# Nanobody mutations against a bacterial Pleckstrin homology domain-containing protein

The target is a bacterial Pleckstrin homology domain-containing protein: MGLYDKLTGKATMSTDGGIIEEFLIENEEVIASYKFIRDSIILTTCGIYMIDVQGISGKKVETKFFPSKNIKSVSFETAGTLDMDVDIKIGVEGNTAFTANGVPFNAPISFKVPKAQSQQAKEVISQVKKYYLCK

Starting nanobody (numbered sequentially, like the target): EVQLVESGGGLVQPGGSLRLSCAASGFTFMPNAMSWVRQAPGKGLEWVATILAAGVNTDYVDSVKGRFTISRDNAKKSLYLQMNSLRAEDTAVYYCAKVRAMSSEFRSRGQGTLVTVSS

Computed backbone of the complex, before any changes:
């Protein structure tokens, strides 16, 4: 009886999230991965990774991690109709940033979902509520 | 204890369809990514498909793309593989496996279910 038989082989799901694989800790699991035009958003059991790919300048890729306990809200805004881009902001407690004038503000995770991916906007909002806000 | 029980296999003619199921117990089905893997007679293991925990992200080995669909029902702690347009080369024992997402490694924990595609 091989209830715990270990079968090994290669299974690779290609996503923009390959960079974070090296930084996943024990028992941290990827829940979902979303790629938008400029950003990749990866939801895990420990929080949210935001991968900011600024290819225009040819510079570096920045990856930010926001712990689940600090994720407090989600908001979304459209420019009118359902056929428009969706601006999503995820509120993060304690994420203080400063304006150019040195005025502090609480910076959210902020990204735009193109209208072609509007179903993914609905899914991100639902998953953030499900895994971080309501449970 | 962790248990994975595959079912739904059988004998089917080429071009036919089957739907495999995997019932999970003894662990939190969320937040784990899940895969189907298969082993043809006298062959090694072949990865077939993977689905991430939320059910949003899937991927398939090229030989089954467009014919197989992986899905999951997290409330029922169940994983599925819809297999259409079956071919003789799909004959194998199919296993469901818990995997670490974005990893190249998987672990099968069940006994498998046999799919035989023969005229």
């Amino acid at each position: 009886m091989g209830l715990y038989d270990k079968l090994t082989g290669k299974a690779t799901m290609s996503t923009d999230g390959g960079i974070i694989e090296e930084f996943l800790i024990e028992n941290e699991e990827v829940i979902a991965s979303y790629k938008f035009i400029r950003d990749s958003i990866i939801l895990t059991t420990c929080g949210i990774y935001m991968i900011d790919v600024q290819g225009i300048s040819g510079k570096k890729v920045e990856t930010k991690f926001f712990p689940s306990k600090n994720i407090k809200s989600v908001s979304f805004e459209t420019a009118g109709t359902l056929d428009m881009d969706v601006d999503i902001k995820i509120g993060v407690e304690g994420n203080t940033a400063f304006t150019a004038n040195g005025v502090p503000f609480n910076a959210p995770i902020s990204f735009k979902v193109p209208k072609a991916q509007s179903q993914q906007a609905k899914e991100v909002i639902s998953q953030v509520k499900k895994y971080y806000l309501c449970k | 204890e962790v248990q994975l029980v595959e079912s739904g296999g059988g004998l089917v003619q080429p071009g036919g369809s089957l739907r495999l199921s995997c019932a999970a117990s003894g662990f939190t089905f969320m937040p784990n990514a899940m895969s189907w893997v298969r082993q043809a007679p006298g062959k090694g293991l072949e990865w077939v498909a993977t689905i991430l925990a939320a059910g949003v992200n899937t991927d398939y080995v090229d030989s089954v793309k467009g014919r197989f669909t992986i899905s999951r029902d997290n409330a029922k702690k169940s994983l599925y593989l819809q297999m259409n347009s079956l071919r003789a080369e799909d004959t194998a024992v199919y296993y469901c496996a818990k995997v670490r997402a974005m990893s190249s490694e998987f672990r099968s924990r069940g006994q498998g279910t046999l799919v035989t595609v023969s005229s």

All structures and outcomes here come from computer predictions, and no affinity has been measured.

## Across the three CDR loops

Problem: What does M30G/M102F, in the binder's CDR1 and CDR3, do to predicted affinity?

Solution: It stays about level, so the starting design remains the parent sequence. Glycine gives up M30's contact with target Y131. F102 keeps methionine's contacts with target G17 and V30 and also reaches T15, G18 and E21. A loss in one loop may offset a gain in the other.

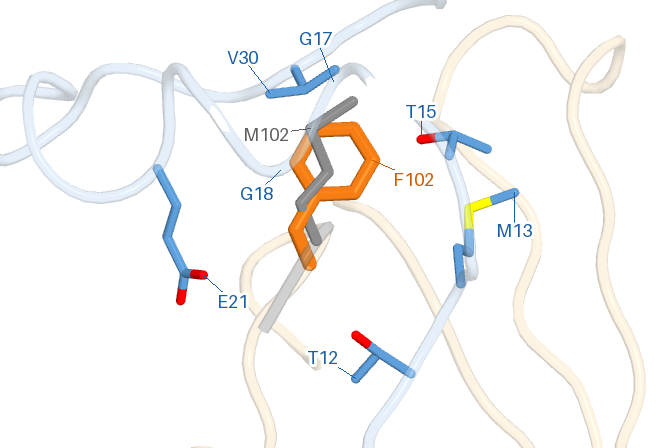
M102F near target T15, G17, G18, E21 and V30, with the old side chain gray, the new one orange and target residues blue. In every panel, a dashed line is a polar contact in that particular model; the description keeps to bonds found in a majority of the models.

Problem: How does R100I, in CDR3, compare with the parent sequence?

Solution: This mutant is far less likely to bind, by the model. R100 only grazes the target loop from L24 to E29, and the mutant has no reliable pose, so the contacts alone do not explain the drop. The loop is acidic, however, with E26, E28 and E29, and probably suits a positive side chain better than a hydrophobic one.

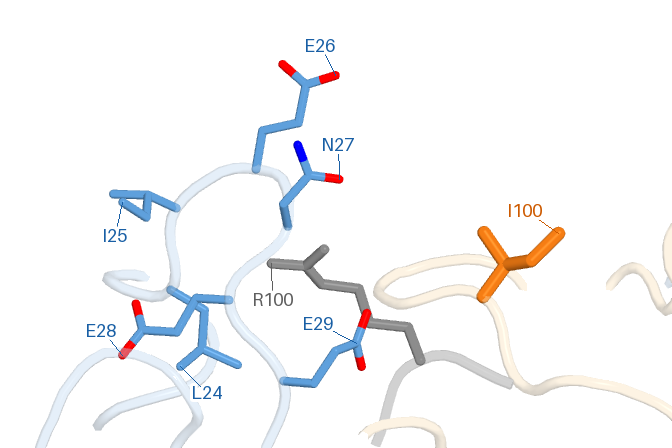
R100I, laid onto the parent's pose, beside target residues L24 to E29.

Problem: What follows from A54Q/R107F, in CDR2 and CDR3?

Solution: Predicted affinity falls sharply. Binder A54 lies against target I31, their backbones hydrogen-bonded, while R107 has no steady partner. The model cannot place the mutant reliably. Glutamine may be too large where the backbones approach so closely, though R107F could share the blame.

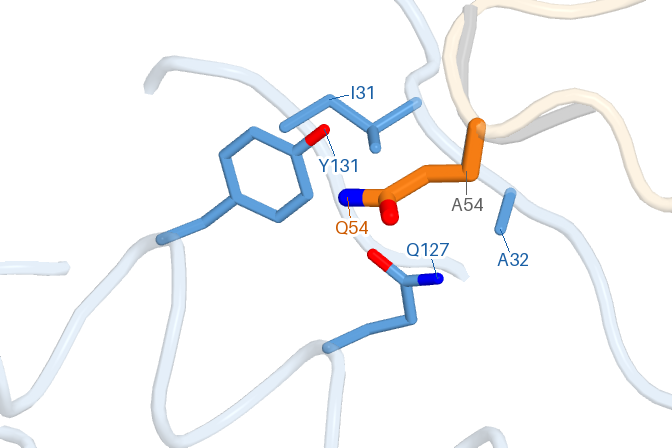
A54Q, laid onto the parent's pose, near target I31, A32, Q127 and Y131.

Problem: How does P31K/I51F, in CDR1 and CDR2, fare?

Solution: Its predicted affinity is much lower. Binder P31 only brushes target E29, V30 and T45, and binder I51 makes no lasting contact. The mutant has no dependable pose, and these sparse contacts do not say why. Either mutation might disturb the shape of its own loop.

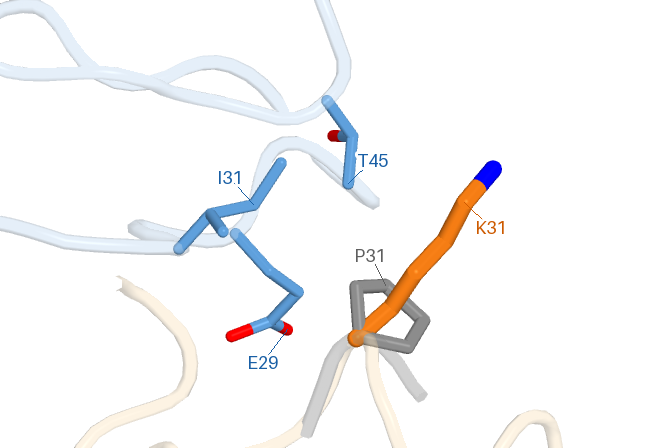
P31K, laid onto the parent's pose, near target E29, I31 and T45.

Problem: What is the effect of E105W, in CDR3?

Solution: By the model, the mutant is less likely to bind. E105 has no stable contact with the target, and the tryptophan mutant's placement is uncertain, leaving the cause open. A residue can evidently matter without a fixed partner.

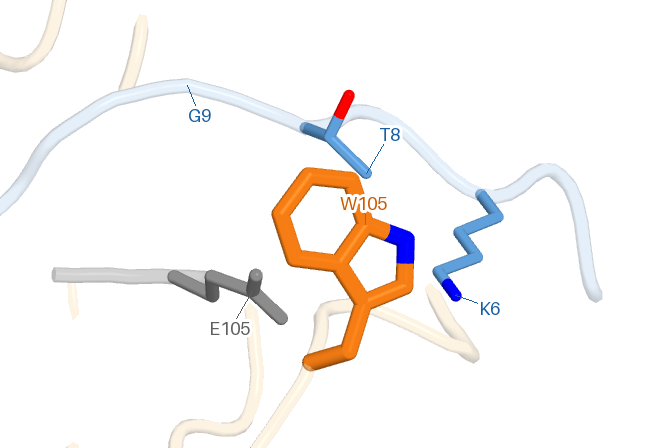
E105W, laid onto the parent's pose, near target K6, T8 and G9.

Problem: Does M30D/A54G, in CDR1 and CDR2, change predicted affinity?

Solution: Hardly at all, and the parent sequence is retained. D30 still touches target Y131, now with a hydrogen bond, and its negative charge forms a salt bridge with target K130. G54 keeps the backbone hydrogen bond with target I31 and adds one to Q127, but loses alanine's packing against I31. The polar gains may balance the missing methyl group, or both mutations may be neutral.

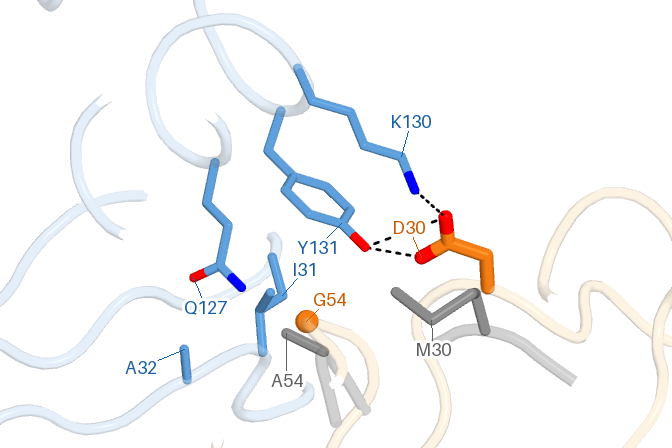
M30D/A54G with target I31, A32, Q127, K130 and Y131.

## CDR3 and CDR2

Problem: What does M102F, in CDR3, do on its own?

Solution: Predicted affinity rises, and this mutant becomes the parent sequence. Where methionine meets target G17 and V30, the broad aromatic ring also covers T15, G18 and E21, probably filling this surface more fully. Elsewhere, binder D59 gains a hydrogen bond to the backbone of target S14, and binder F106 gains packing and a backbone hydrogen bond with target D5. The level result for M30G/M102F now suggests that M30G has a cost.

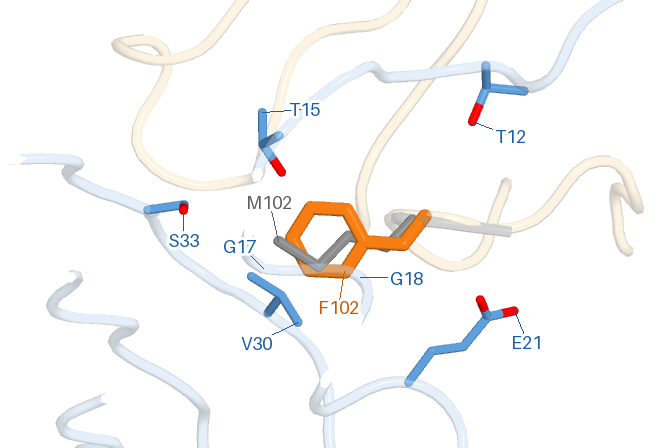
M102F among target T15, G17, G18, E21, V30 and S33.

Problem: With F102 in place, how does D59L/S103L, in CDR2 and CDR3, compare?

Solution: The model makes it far less likely to bind. Binder D59 rests against target M13 and bonds to the backbone of S14, while S103 lightly touches target T12 and E21. No convincing pose emerges for the mutant. Leucine side chains cannot form hydrogen bonds, which may matter at either position.

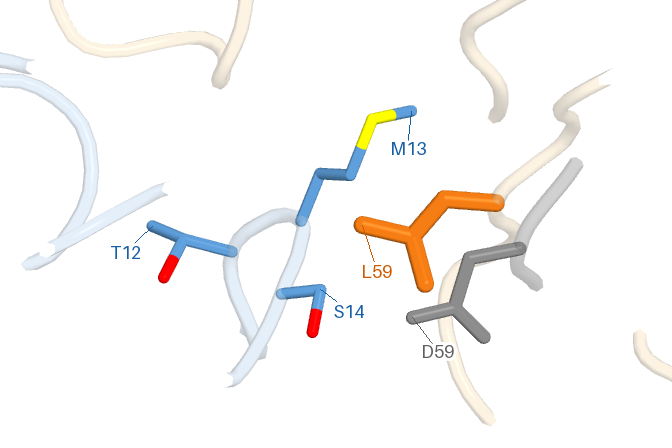
D59L beside target T12, M13 and S14.

Problem: What happens with A54E/R107H, in CDR2 and CDR3?

Solution: Predicted affinity falls steeply. In this parent sequence, R107 touches target Y4 and forms a salt bridge with target E29, which a shorter, mostly neutral histidine is unlikely to keep. Glutamate, like glutamine before it, may crowd A54's backbone pairing with target I31. The mutant cannot be placed with confidence, and either mutation could be responsible.

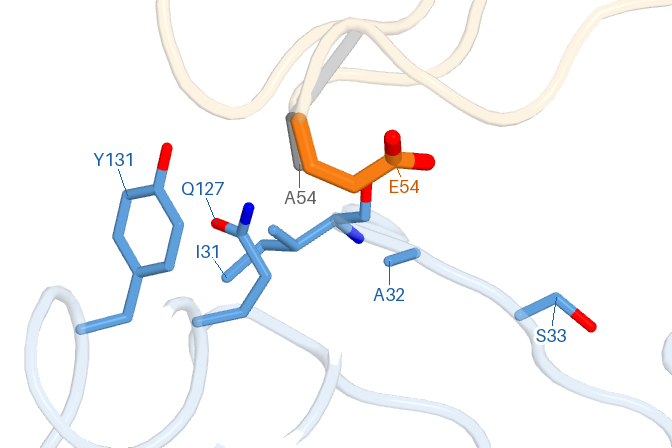
A54E, laid onto the parent's pose, near target I31, A32, S33, Q127 and Y131.

Problem: Where does D59T/S104T, in CDR2 and CDR3, rank?

Solution: Its predicted affinity is lower than that of the parent sequence. T59 still meets target M13 but lacks aspartate's hydrogen bond to S14. T104 loses serine's backbone hydrogen bond with target L7 and only skims L7, A11 and T12. The backbone bond between binder F106 and target D5 also disappears, so lost hydrogen bonding is a plausible cause.

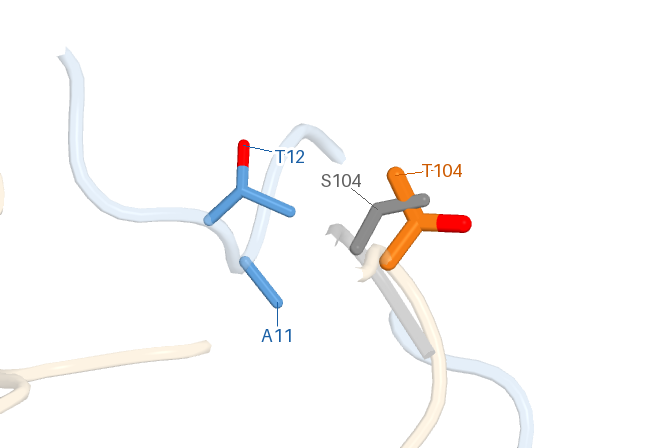
S104T beside target A11 and T12.

Problem: How does the model judge D59G/R100F, in CDR2 and CDR3?

Solution: It finds the mutant less likely to bind. R100 in the current parent sequence forms a salt bridge with target E29 and hydrogen bonds to the backbones of I25 and E28, whereas F100 merely grazes E29. The binder shifts, and G59 trades target M13 and S14 for a backbone bond with T8, while binder framework residues V37 and L45 lose contacts with target L7 and T8. The result fits a need for arginine at the acidic loop, without isolating it.

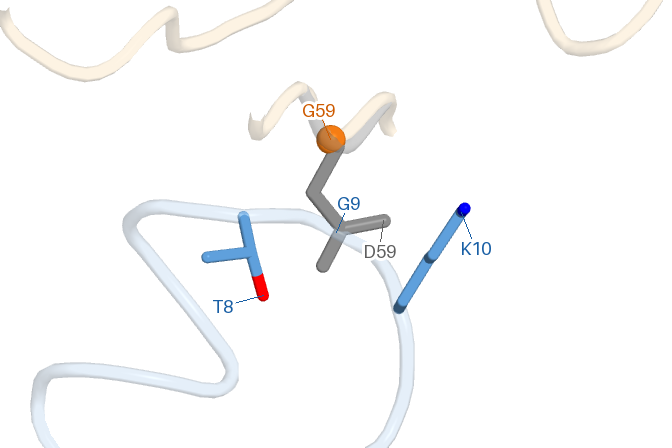
D59G, with the old binder laid onto the new pose, near target T8, G9 and K10.

## Around the target's E29 to Y34 stretch and its N-terminal loop

Problem: What does N32F/F106I, in CDR1 and CDR3, do?

Solution: Predicted affinity is higher, and both mutations join the parent sequence. F32 lies against target E29, which asparagine scarcely reaches. I106 gives up phenylalanine's contacts with target D5 and L7, while binder F102 gains contacts with target M13, I20 and S33. Closer packing at F32 and F102 may outweigh the losses, but neither mutation can be credited alone.

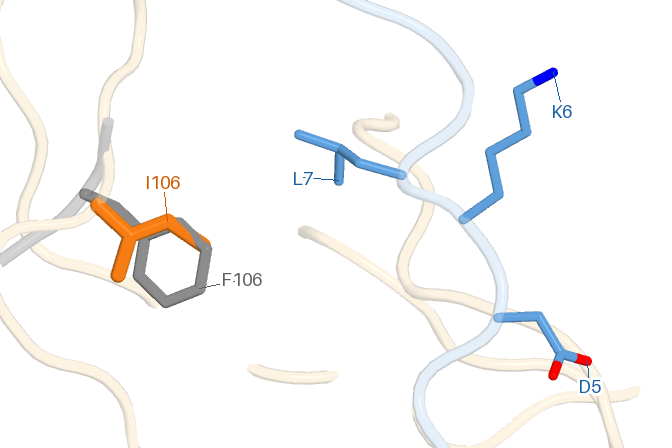
F106I near target D5, K6 and L7.

Problem: How does I51F/N57W, both in CDR2, fare?

Solution: There is a large fall in predicted affinity. Binder N57 fits against target A32 and S33 and hydrogen-bonds to the backbone of S33. The mutant has no trustworthy pose, perhaps because tryptophan is too bulky beside this strand. Binder I51 has no steady contact, but I51F also appears in the unfavorable P31K/I51F and may contribute.

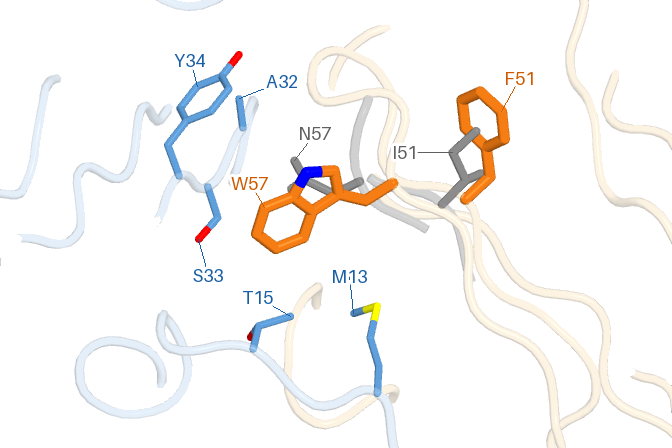
I51F/N57W with target M13, T15, A32, S33 and Y34.

Problem: What is the effect of A53H, in CDR2?

Solution: The mutant is much less likely to bind, by the model. Like its neighbor A54, binder A53 nestles against target I31 and shares a backbone hydrogen bond with it. With histidine, the model finds no reliable placement. The ring probably lacks room and holds the backbones apart.

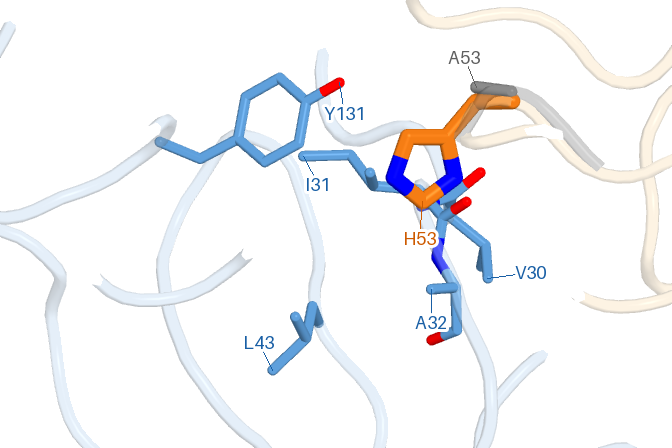
A53H, laid onto the parent's pose, among target V30, I31, A32, L43 and Y131.

Problem: What follows from M30D/P31Y, both in CDR1?

Solution: Predicted affinity rises, and the pair is carried forward. D30 replaces methionine's packing against target Y131 with a backbone hydrogen bond to that residue and a salt bridge to K130. Where proline touches target E29, the larger Y31 lies against target T45 and Y131. Charge pairing and aromatic packing plausibly both help, although neither mutation is tested alone.

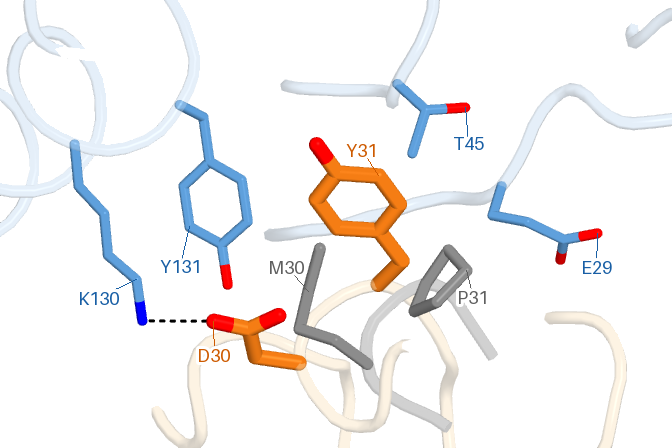
M30D/P31Y with target E29, T45, K130 and Y131.

Problem: How does A54P, in CDR2, compare with this parent sequence?

Solution: Its predicted affinity is far lower. Proline keeps alanine's contacts with target I31 and Q127 and adds A32, but the backbone hydrogen bond with I31 is gone. Proline has no amide hydrogen to donate, and extra packing apparently cannot compensate. Binder V56 and N57 also lose their packing against target Y34 and S33.

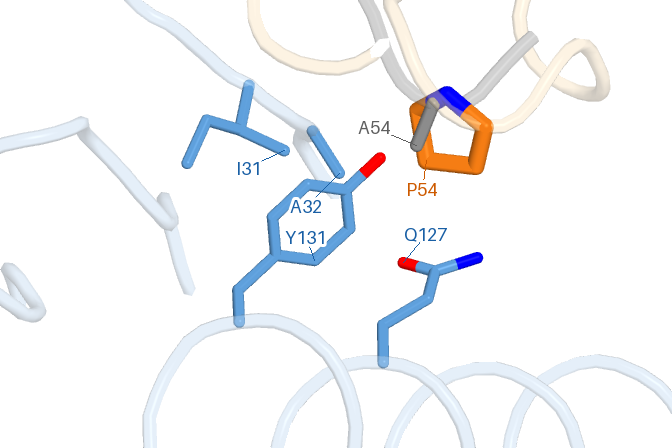
A54P beside target I31, A32, Q127 and Y131.

Problem: What happens with A54G/N57D, both in CDR2?

Solution: Predicted affinity falls a long way. G54 and D57 keep the hydrogen bonds to the backbones of target I31 and S33, but neither retains its packing there. Binder V56 loses contact with target Y34, and F102 its backbone bond with target M13. Since A54G is tolerated alongside M30D, suspicion leans toward the new charge at position 57, though M30D may have masked a cost of glycine.

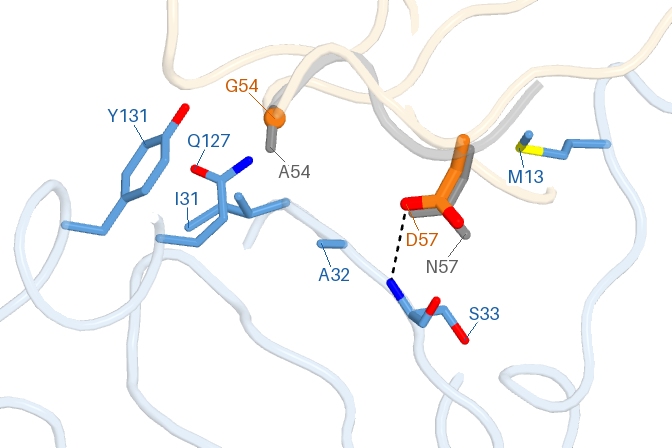
A54G/N57D with target M13, I31, A32, S33, Q127 and Y131.

## The whole interface

The best design carries M30D/P31Y/N32F/M102F/F106I. It has a confidently modelled interface and far higher predicted affinity than the start.

Its sequence: EVQLVESGGGLVQPGGSLRLSCAASGFTFDYFAMSWVRQAPGKGLEWVATILAAGVNTDYVDSVKGRFTISRDNAKKSLYLQMNSLRAEDTAVYYCAKVRAFSSEIRSRGQGTLVTVSS

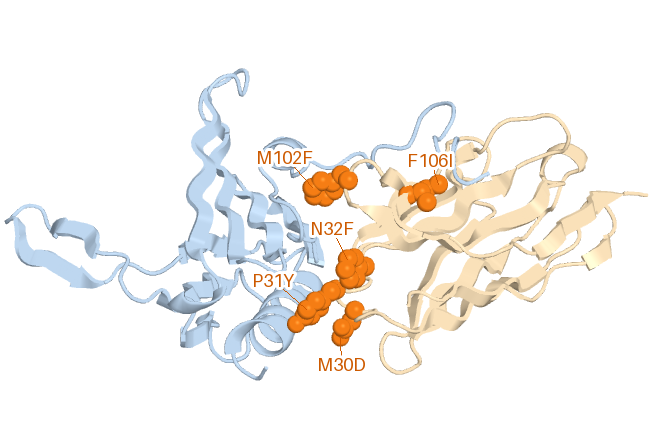
The final complex, with the target pale blue, the binder pale orange and side chains that differ from the start as orange spheres.

In CDR2, the predictions favor small residues at 53 and 54, where alanines pair their backbones with target I31. They also favor keeping the compact polar N57 and D59, which bond to the target backbone at S33 and S14.

In CDR3, they favor phenylalanine at 102, spread across the target surface around G17, E21 and V30, and arginine at 100, facing the acidic loop. I106 joins binder framework residues V37, L45 and W47 around target L7 in the final model, though its own benefit is untested.

In CDR1, they favor an acidic residue at 30 near target K130, with aromatic residues at 31 and 32 against target T45, Y131 and E29. This evidence comes from paired mutations.

The predictions disfavor bulk at binder position 53, proline at 54, a hydrophobic replacement for R100 and tryptophan at 105. Less certainly, they argue against long side chains at 54, phenylalanine at 51, and replacing N57, D59 or R107.